# Fitting a minibinder to an Archaeoglobus nucleotidyltransferase domain

A tyrosine, flanked on its helix by arginines and phenylalanines, marks this site on the nucleotidyltransferase domain-containing protein from Archaeoglobus sp.

Target sequence: MTTDVRAHTVDESEREKIVKKLTEVLRGKEEVIFAYLHGSFLTGNFRDVDVAVYLTESKDVSYELNLEVELKEILKLPVDVRILNSAPLSFRFNVIKNGLILFSRDERARSEFESKTISEYHDFAYFRKRYRREALGI

Starting minibinder, 68 residues: SLFELLREGNYEEAFPLFKEFFIKHVGKEEFDEFVDEVIDDADDDDGEDAILEAMPKYAYSLYEFLNQ

In silico complex, binder last:
Amino acid sequence: MTTDVRAHTVDESEREKIVKKLTEVLRGKEEVIFAYLHGSFLTGNFRDVDVAVYLTESKDVSYELNLEVELKEILKLPVDVRILNSAPLSFRFNVIKNGLILFSRDERARSEFESKTISEYHDFAYFRKRYRREALGI
Amino acid sequence: SLFELLREGNYEEAFPLFKEFFIKHVGKEEFDEFVDEVIDDADDDDGEDAILEAMPKYAYSLYEFLNQ
């Protein structure tokens, strides 16, 4: 089978070990300012471990792919990596709202990122509500 | 460019660029919700035509919002 769509489940002890190891690896990367764990790993069965990272400077998709390979080899689980710096608004907001902070080496930068994302999301929600009323009549 | 195509009335050609623009800045889930709402609001119209008719106003409004 060329694609593994199998959902995974782990008990709480295994979950804590995965989180600790992931945190250690990511904290060792100087370019990673802060990182979140998100997605279904936090809530139950999961297809992969979803990680979001905020970097000192934006990087291309090759960074995500290389880090995914490294983390998969270390954790022995599929890993999905997304860079937060230029991610879509709704993705950033969902990570902030529903994610678990793994670590941060600059809490001021993280607070500013979260505040800006929340403000942008709130403004978008207001824009969407106005558009629906004025253009669609709902 | 997306807005050049919209200005020219080339809506069918503009749509893939509008989709890419929307998803890049906002997200795919929100784009799918926009499409669903427009299709649900359409009465006897083809849903595809309804989307193309709604696109220009939304695109200009979204652009304005993103550049505030």

The structures here are modeled, so every effect on binding is a prediction and none is a measurement. Each mutant is made from, and compared with, the working design, meaning the best binder so far.

## Helix 2 and the target backbone

The starting binder has no reliable placement, so its V26 has no assignable contacts. What does V26I do?

Result: Computed binding goes up, and the mutant becomes the working design. I26 makes backbone hydrogen bonds with target L89 and S90 and rests against target F124. Its extra carbon may improve the nonpolar fit enough to settle the binder.

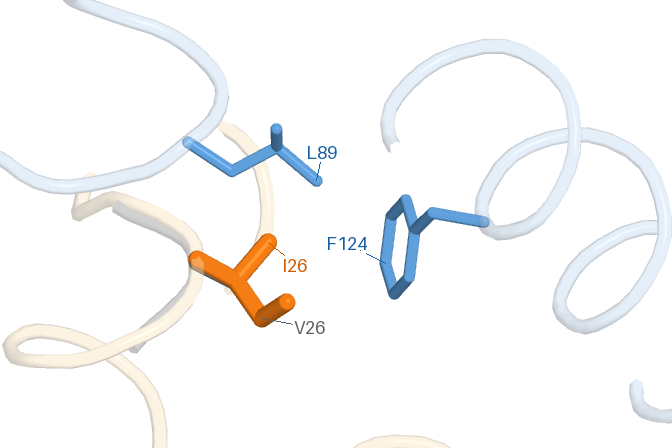
V26I beside target L89 and F124, with the old side chain gray, the new one orange and target residues blue. Throughout, dashed lines are the polar contacts of just the one model drawn; the discussion ignores those that don't recur across predictions.

## Helices 3 and 4 along the target helix

Binder E33 forms a salt bridge with target R128, while binder F65 lies against target D123, F124 and F127. How does E33W/F65Y fare?

Result: It underperforms badly in silico, with no dependable docking. Loss of the charge pair is a plausible cause, though the added hydroxyl at 65 could also matter.

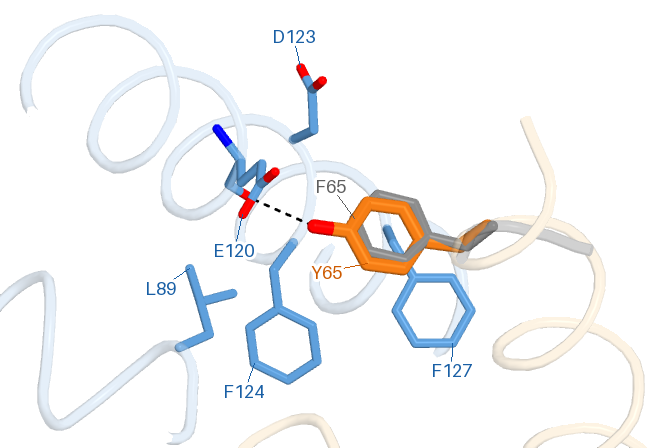
F65Y with target L89, E120, D123, F124 and F127.

Binder E30 hydrogen-bonds to target S90. What follows from E30Q?

Result: Computed binding goes down. Q30 instead touches target F124 and hydrogen-bonds to target R128. Binder I26 gains contact with target L89, but binder F65 loses target F127. The neutral amide may be a poorer partner for the serine.

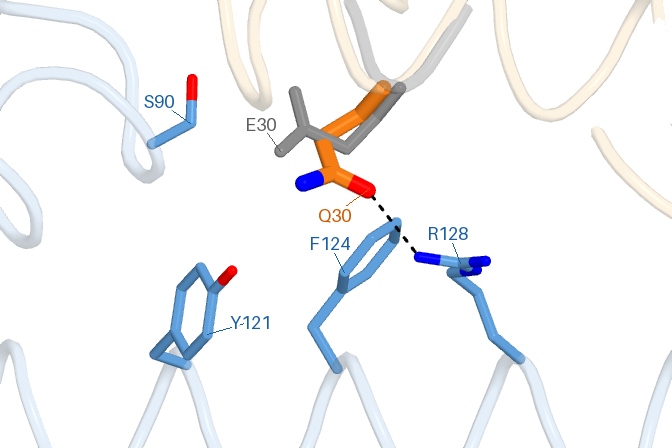
E30Q with target S90, Y121, F124 and R128.

Binder H25 pairs its backbone with target L89, and binder E37 forms salt bridges with target R128 and R132. What happens with H25L/E37G?

Result: Computed binding falls steeply, and the placement becomes uncertain. Glycine removes the charge and tends to loosen helices, a likely cost that cannot be separated from that of H25L.

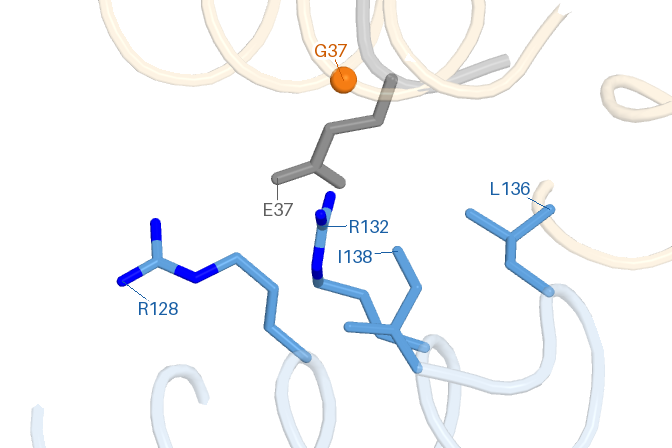
E37G with target R128, R132, L136 and I138.

Binder A54 grazes target Y131, and binder F65 meets target D123, F124 and F127. How does A54V/F65T compare?

Result: The mutant underperforms by a wide margin in silico and finds no clear position. Threonine offers less surface than a ring, and both new residues are beta-branched, which may weaken helix 4.

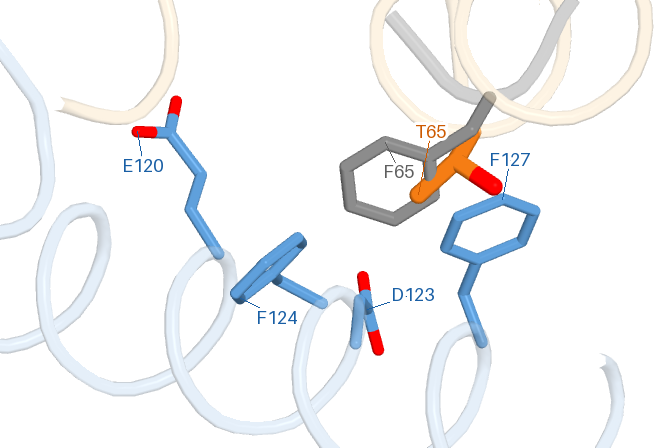
F65T with target E120, D123, F124 and F127.

Binder E30 bonds to target S90, while binder L62 leans on target F127. What does E30I/L62A do?

Result: Down goes computed binding, and sharply, leaving no trustworthy complex. Isoleucine's side chain cannot hydrogen-bond and alanine has little reach, so either could be responsible.

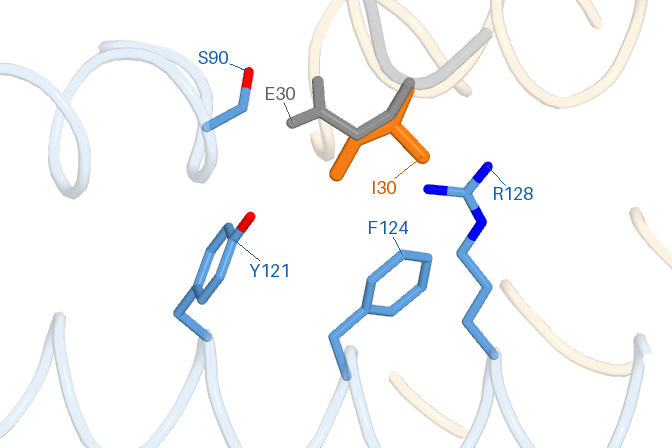
E30I with target S90, Y121, F124 and R128.

## The end of helix 2

Binder I26 holds the backbone of target L89 and S90 and touches target F124. What is the effect of I26Y?

Result: Computed binding drops greatly, and the binder loses its defined placement. With valine apparently too small and tyrosine probably too bulky or polar, this position seems to need a close fit.

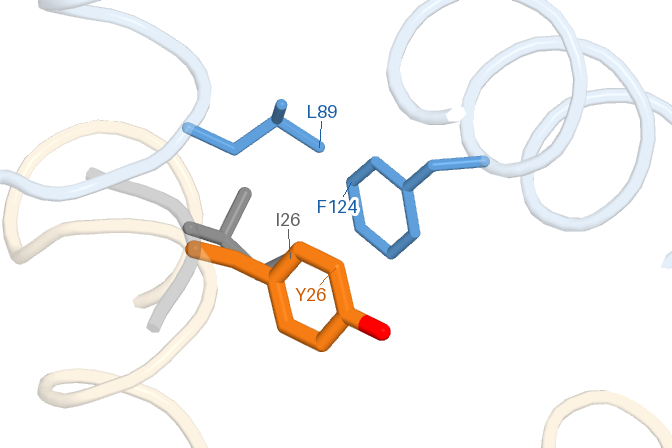
I26Y with target L89 and F124.

Binder H25 bonds through its backbone to target L89, and binder E33 pairs with target R128. How does H25Y/E33K fare?

Result: It underperforms in silico. Y25 keeps the backbone bond, but K33 puts positive charge near target R128, suggesting repulsion. Binder E30 leaves target S90 for Y121 and R128, while binder F34 and L62 lose target Y131 and F127, respectively.

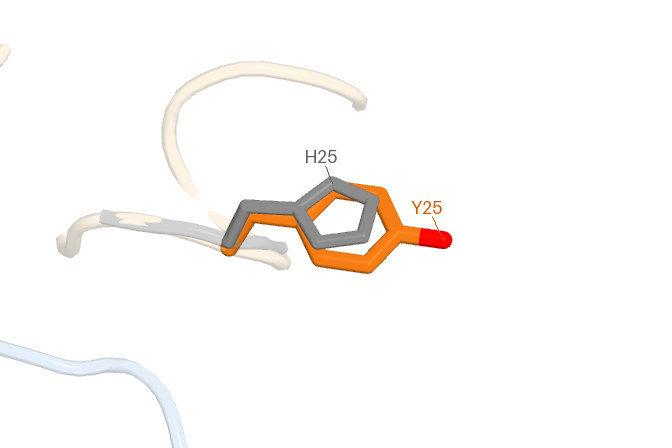
H25Y, with no target residue near enough to be drawn.

## The target's arginines and neighboring rings

Binder E33 pairs with target R128, and binder Y58 lies against target F127 and Y131. What comes of E33K/Y58M?

Result: A large fall in computed binding, with no settled docking. Replacing the ring with a flexible chain may compound the charge reversal, although neither is tested alone.

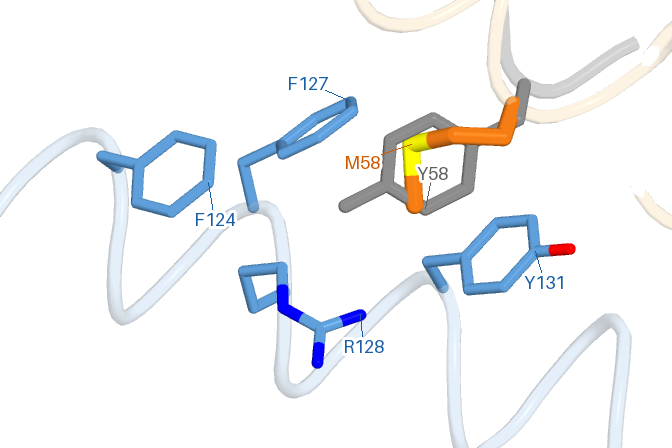
Y58M with target F124, F127, R128 and Y131.

Binder H25 bonds to target L89, binder E37 pairs with target R128 and R132, and binder K57 has no lasting partner. What about H25N/E37R/K57N?

Result: This mutant underperforms severely in silico and cannot be placed reliably. An arginine facing the target's arginines is the likeliest problem, though the other substitutions may contribute.

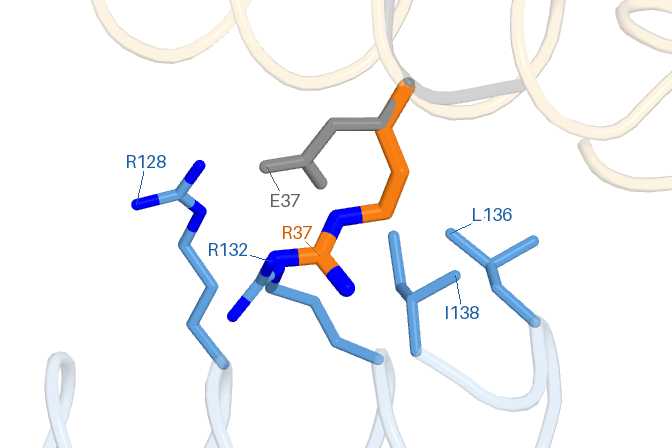
E37R, overlaid on the earlier design's pose, with target R128, R132, L136 and I138.

Binder E37 engages target R128 and R132, binder D40 has no consistent contact, and binder S61 touches target F127. How does E37D/D40E/S61Q compare?

Result: It outperforms the working design in silico, and all three substitutions carry forward. D37 retains the salt bridges, E40 remains free, and Q61 still meets target F127. The shorter acid evidently suffices at 37, but the contacts do not explain the gain.

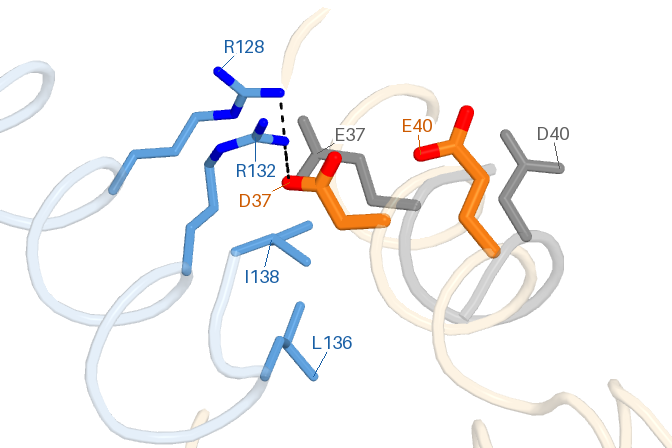
E37D and D40E with target R128, R132, L136 and I138.

## The target's aromatic patch

Binder F22 only brushes target F124. What does F22M do?

Result: Computed binding goes down. M22 has no stable contact, and binder E30 switches from target S90 to R128. That arginine loses its packing with binder E33 and its salt bridge with binder D37. The ring at 22 may therefore help position other interface residues.

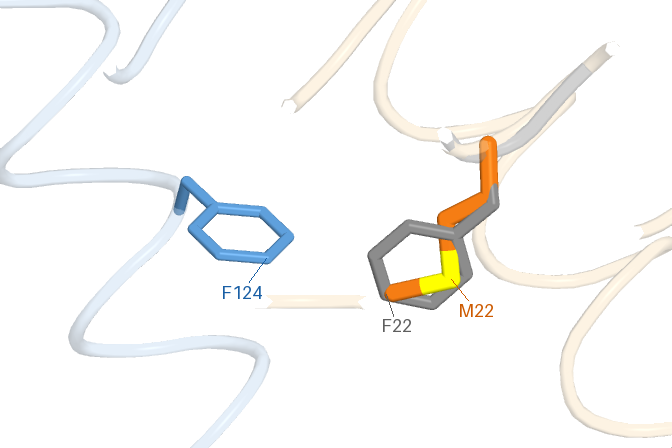
F22M with target F124.

Binder H25 bonds to target L89, binder Q61 touches target F127, and binder F65 now rests on target D123 and F124. What happens with H25Y/Q61A/F65Y?

Result: In silico, the mutant underperforms heavily. Y25 and A61 keep the old contacts. Y65 stays on target D123 and bonds to the backbone of target E120 but leaves F124, and binder F34 loses target Y131. The new hydrogen bond may not repay the lost aromatic packing.

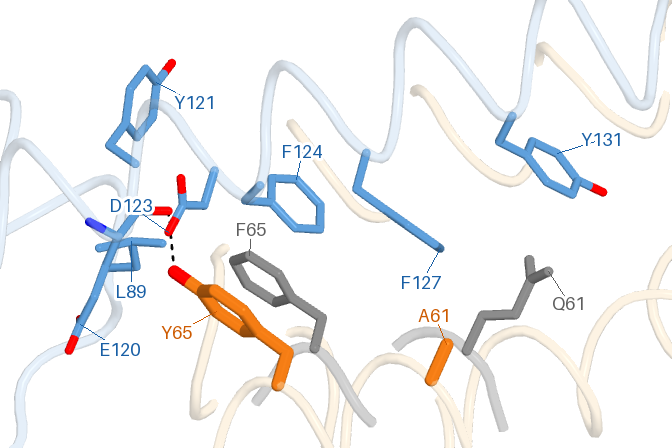
F65Y and Q61A with target residues including E120, D123, F124 and F127.

Binder F34 sits against target Y131, and binder Y58 against target F127 and Y131. How does F34W/Y58F fare?

Result: Computed binding goes up, and both substitutions join the working design. The packing persists, and W34 adds a hydrogen bond to target Y131. Tryptophan's ring NH offers a plausible explanation, though F58 may share the credit.

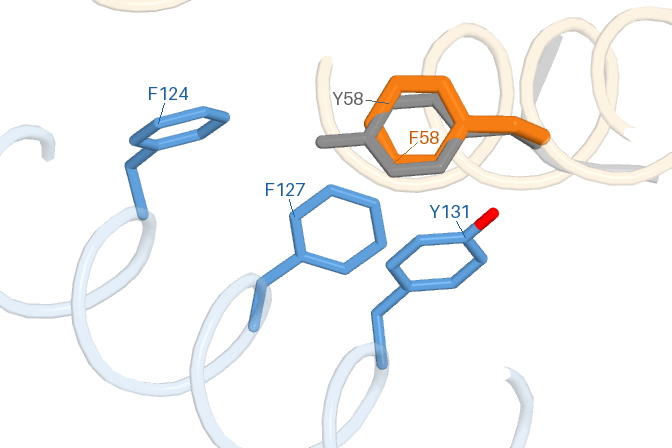
Y58F with target F124, F127 and Y131.

## The two ends of helix 3

Binder E29 has no regular partner, and binder D41 touches target L136. What follows from E29D/D41A?

Result: The pair outperforms in silico and is kept. D29 stays free, A41 still meets target L136, and binder E40 now reaches target I138. Alanine probably suits these nonpolar neighbors better than an acid does, but its effect is not isolated.

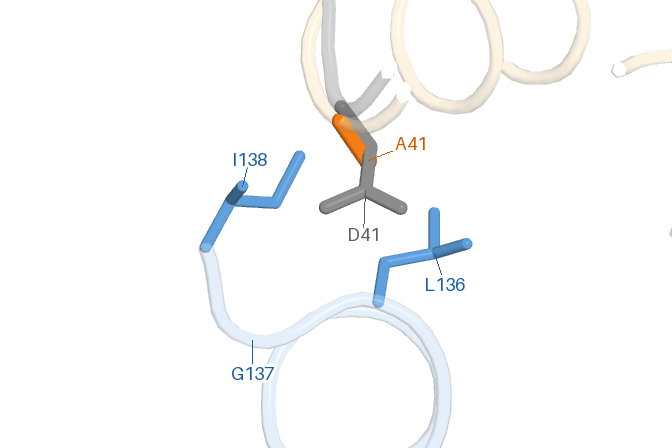
D41A with target L136, G137 and I138.

Binder G27, in the loop before helix 3, lightly contacts target P88 and S90. What does G27A do?

Result: Computed binding declines. A27 only skims target S90, which loses a hydrogen bond from binder I26 and its link to binder E30. Binder E30 turns to target R128, against which binder E33 no longer packs. Glycine's small size and flexibility may let the loop sit closely.

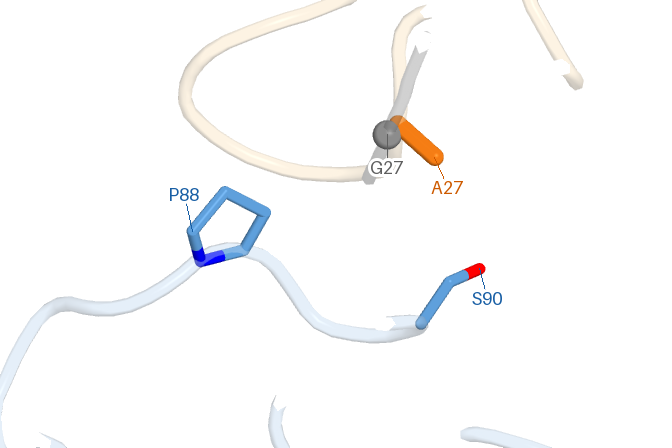
G27A with target P88 and S90.

## The middle of helix 4

Binder F58 nestles against target F127 and Y131. How does F58K compare?

Result: Computed binding goes far down, and no convincing complex forms. A charged, flexible chain is probably a poor match for these rings, consistent with tyrosine and phenylalanine being accommodated here while the methionine-containing mutant fares badly.

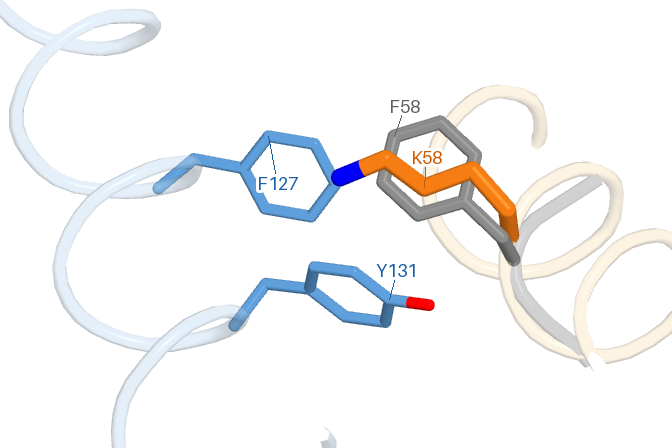
F58K, overlaid on the earlier design's pose, with target F127 and Y131.

## The whole interface

The best design carries V26I/E29D/F34W/E37D/D40E/D41A/Y58F/S61Q. It far outperforms the start in silico, and its interface is modeled with confidence.

Final sequence: SLFELLREGNYEEAFPLFKEFFIKHIGKDEFDEWVDDVIEAADDDDGEDAILEAMPKFAYQLYEFLNQ

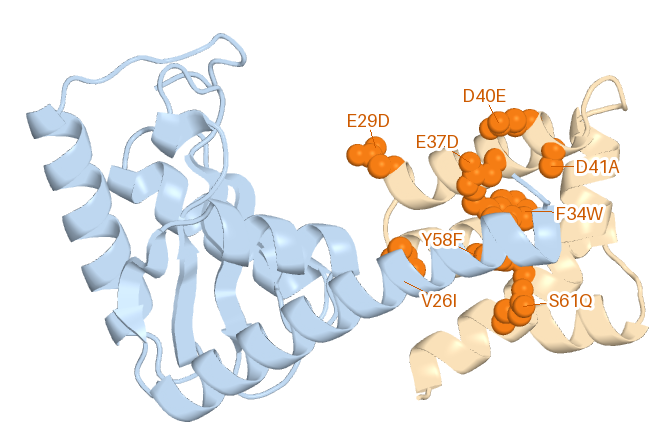
The final complex, with the target pale blue, the binder pale orange and side chains that differ from the start as orange spheres.

Near target L89 and S90, the predictions favor backbone pairing through binder positions 25 and 26, with isoleucine at 26, glycine at 27 and glutamate at 30. Against target F124, F127 and Y131, they favor rings, namely binder F22, W34, F58 and F65, with Q61 alongside. Acids at binder 33 and 37 complement target R128 and R132, while binder V38 and A41 give target L136 a nonpolar surface and binder E40 rests on target I138.

Single substitutions argue against tyrosine at binder 26, alanine at 27, glutamine at 30, methionine at 22 and lysine at 58. Less directly, through combined substitutions, the predictions also disfavor removing or reversing the charge at 33 or 37 and replacing the phenylalanine at 65.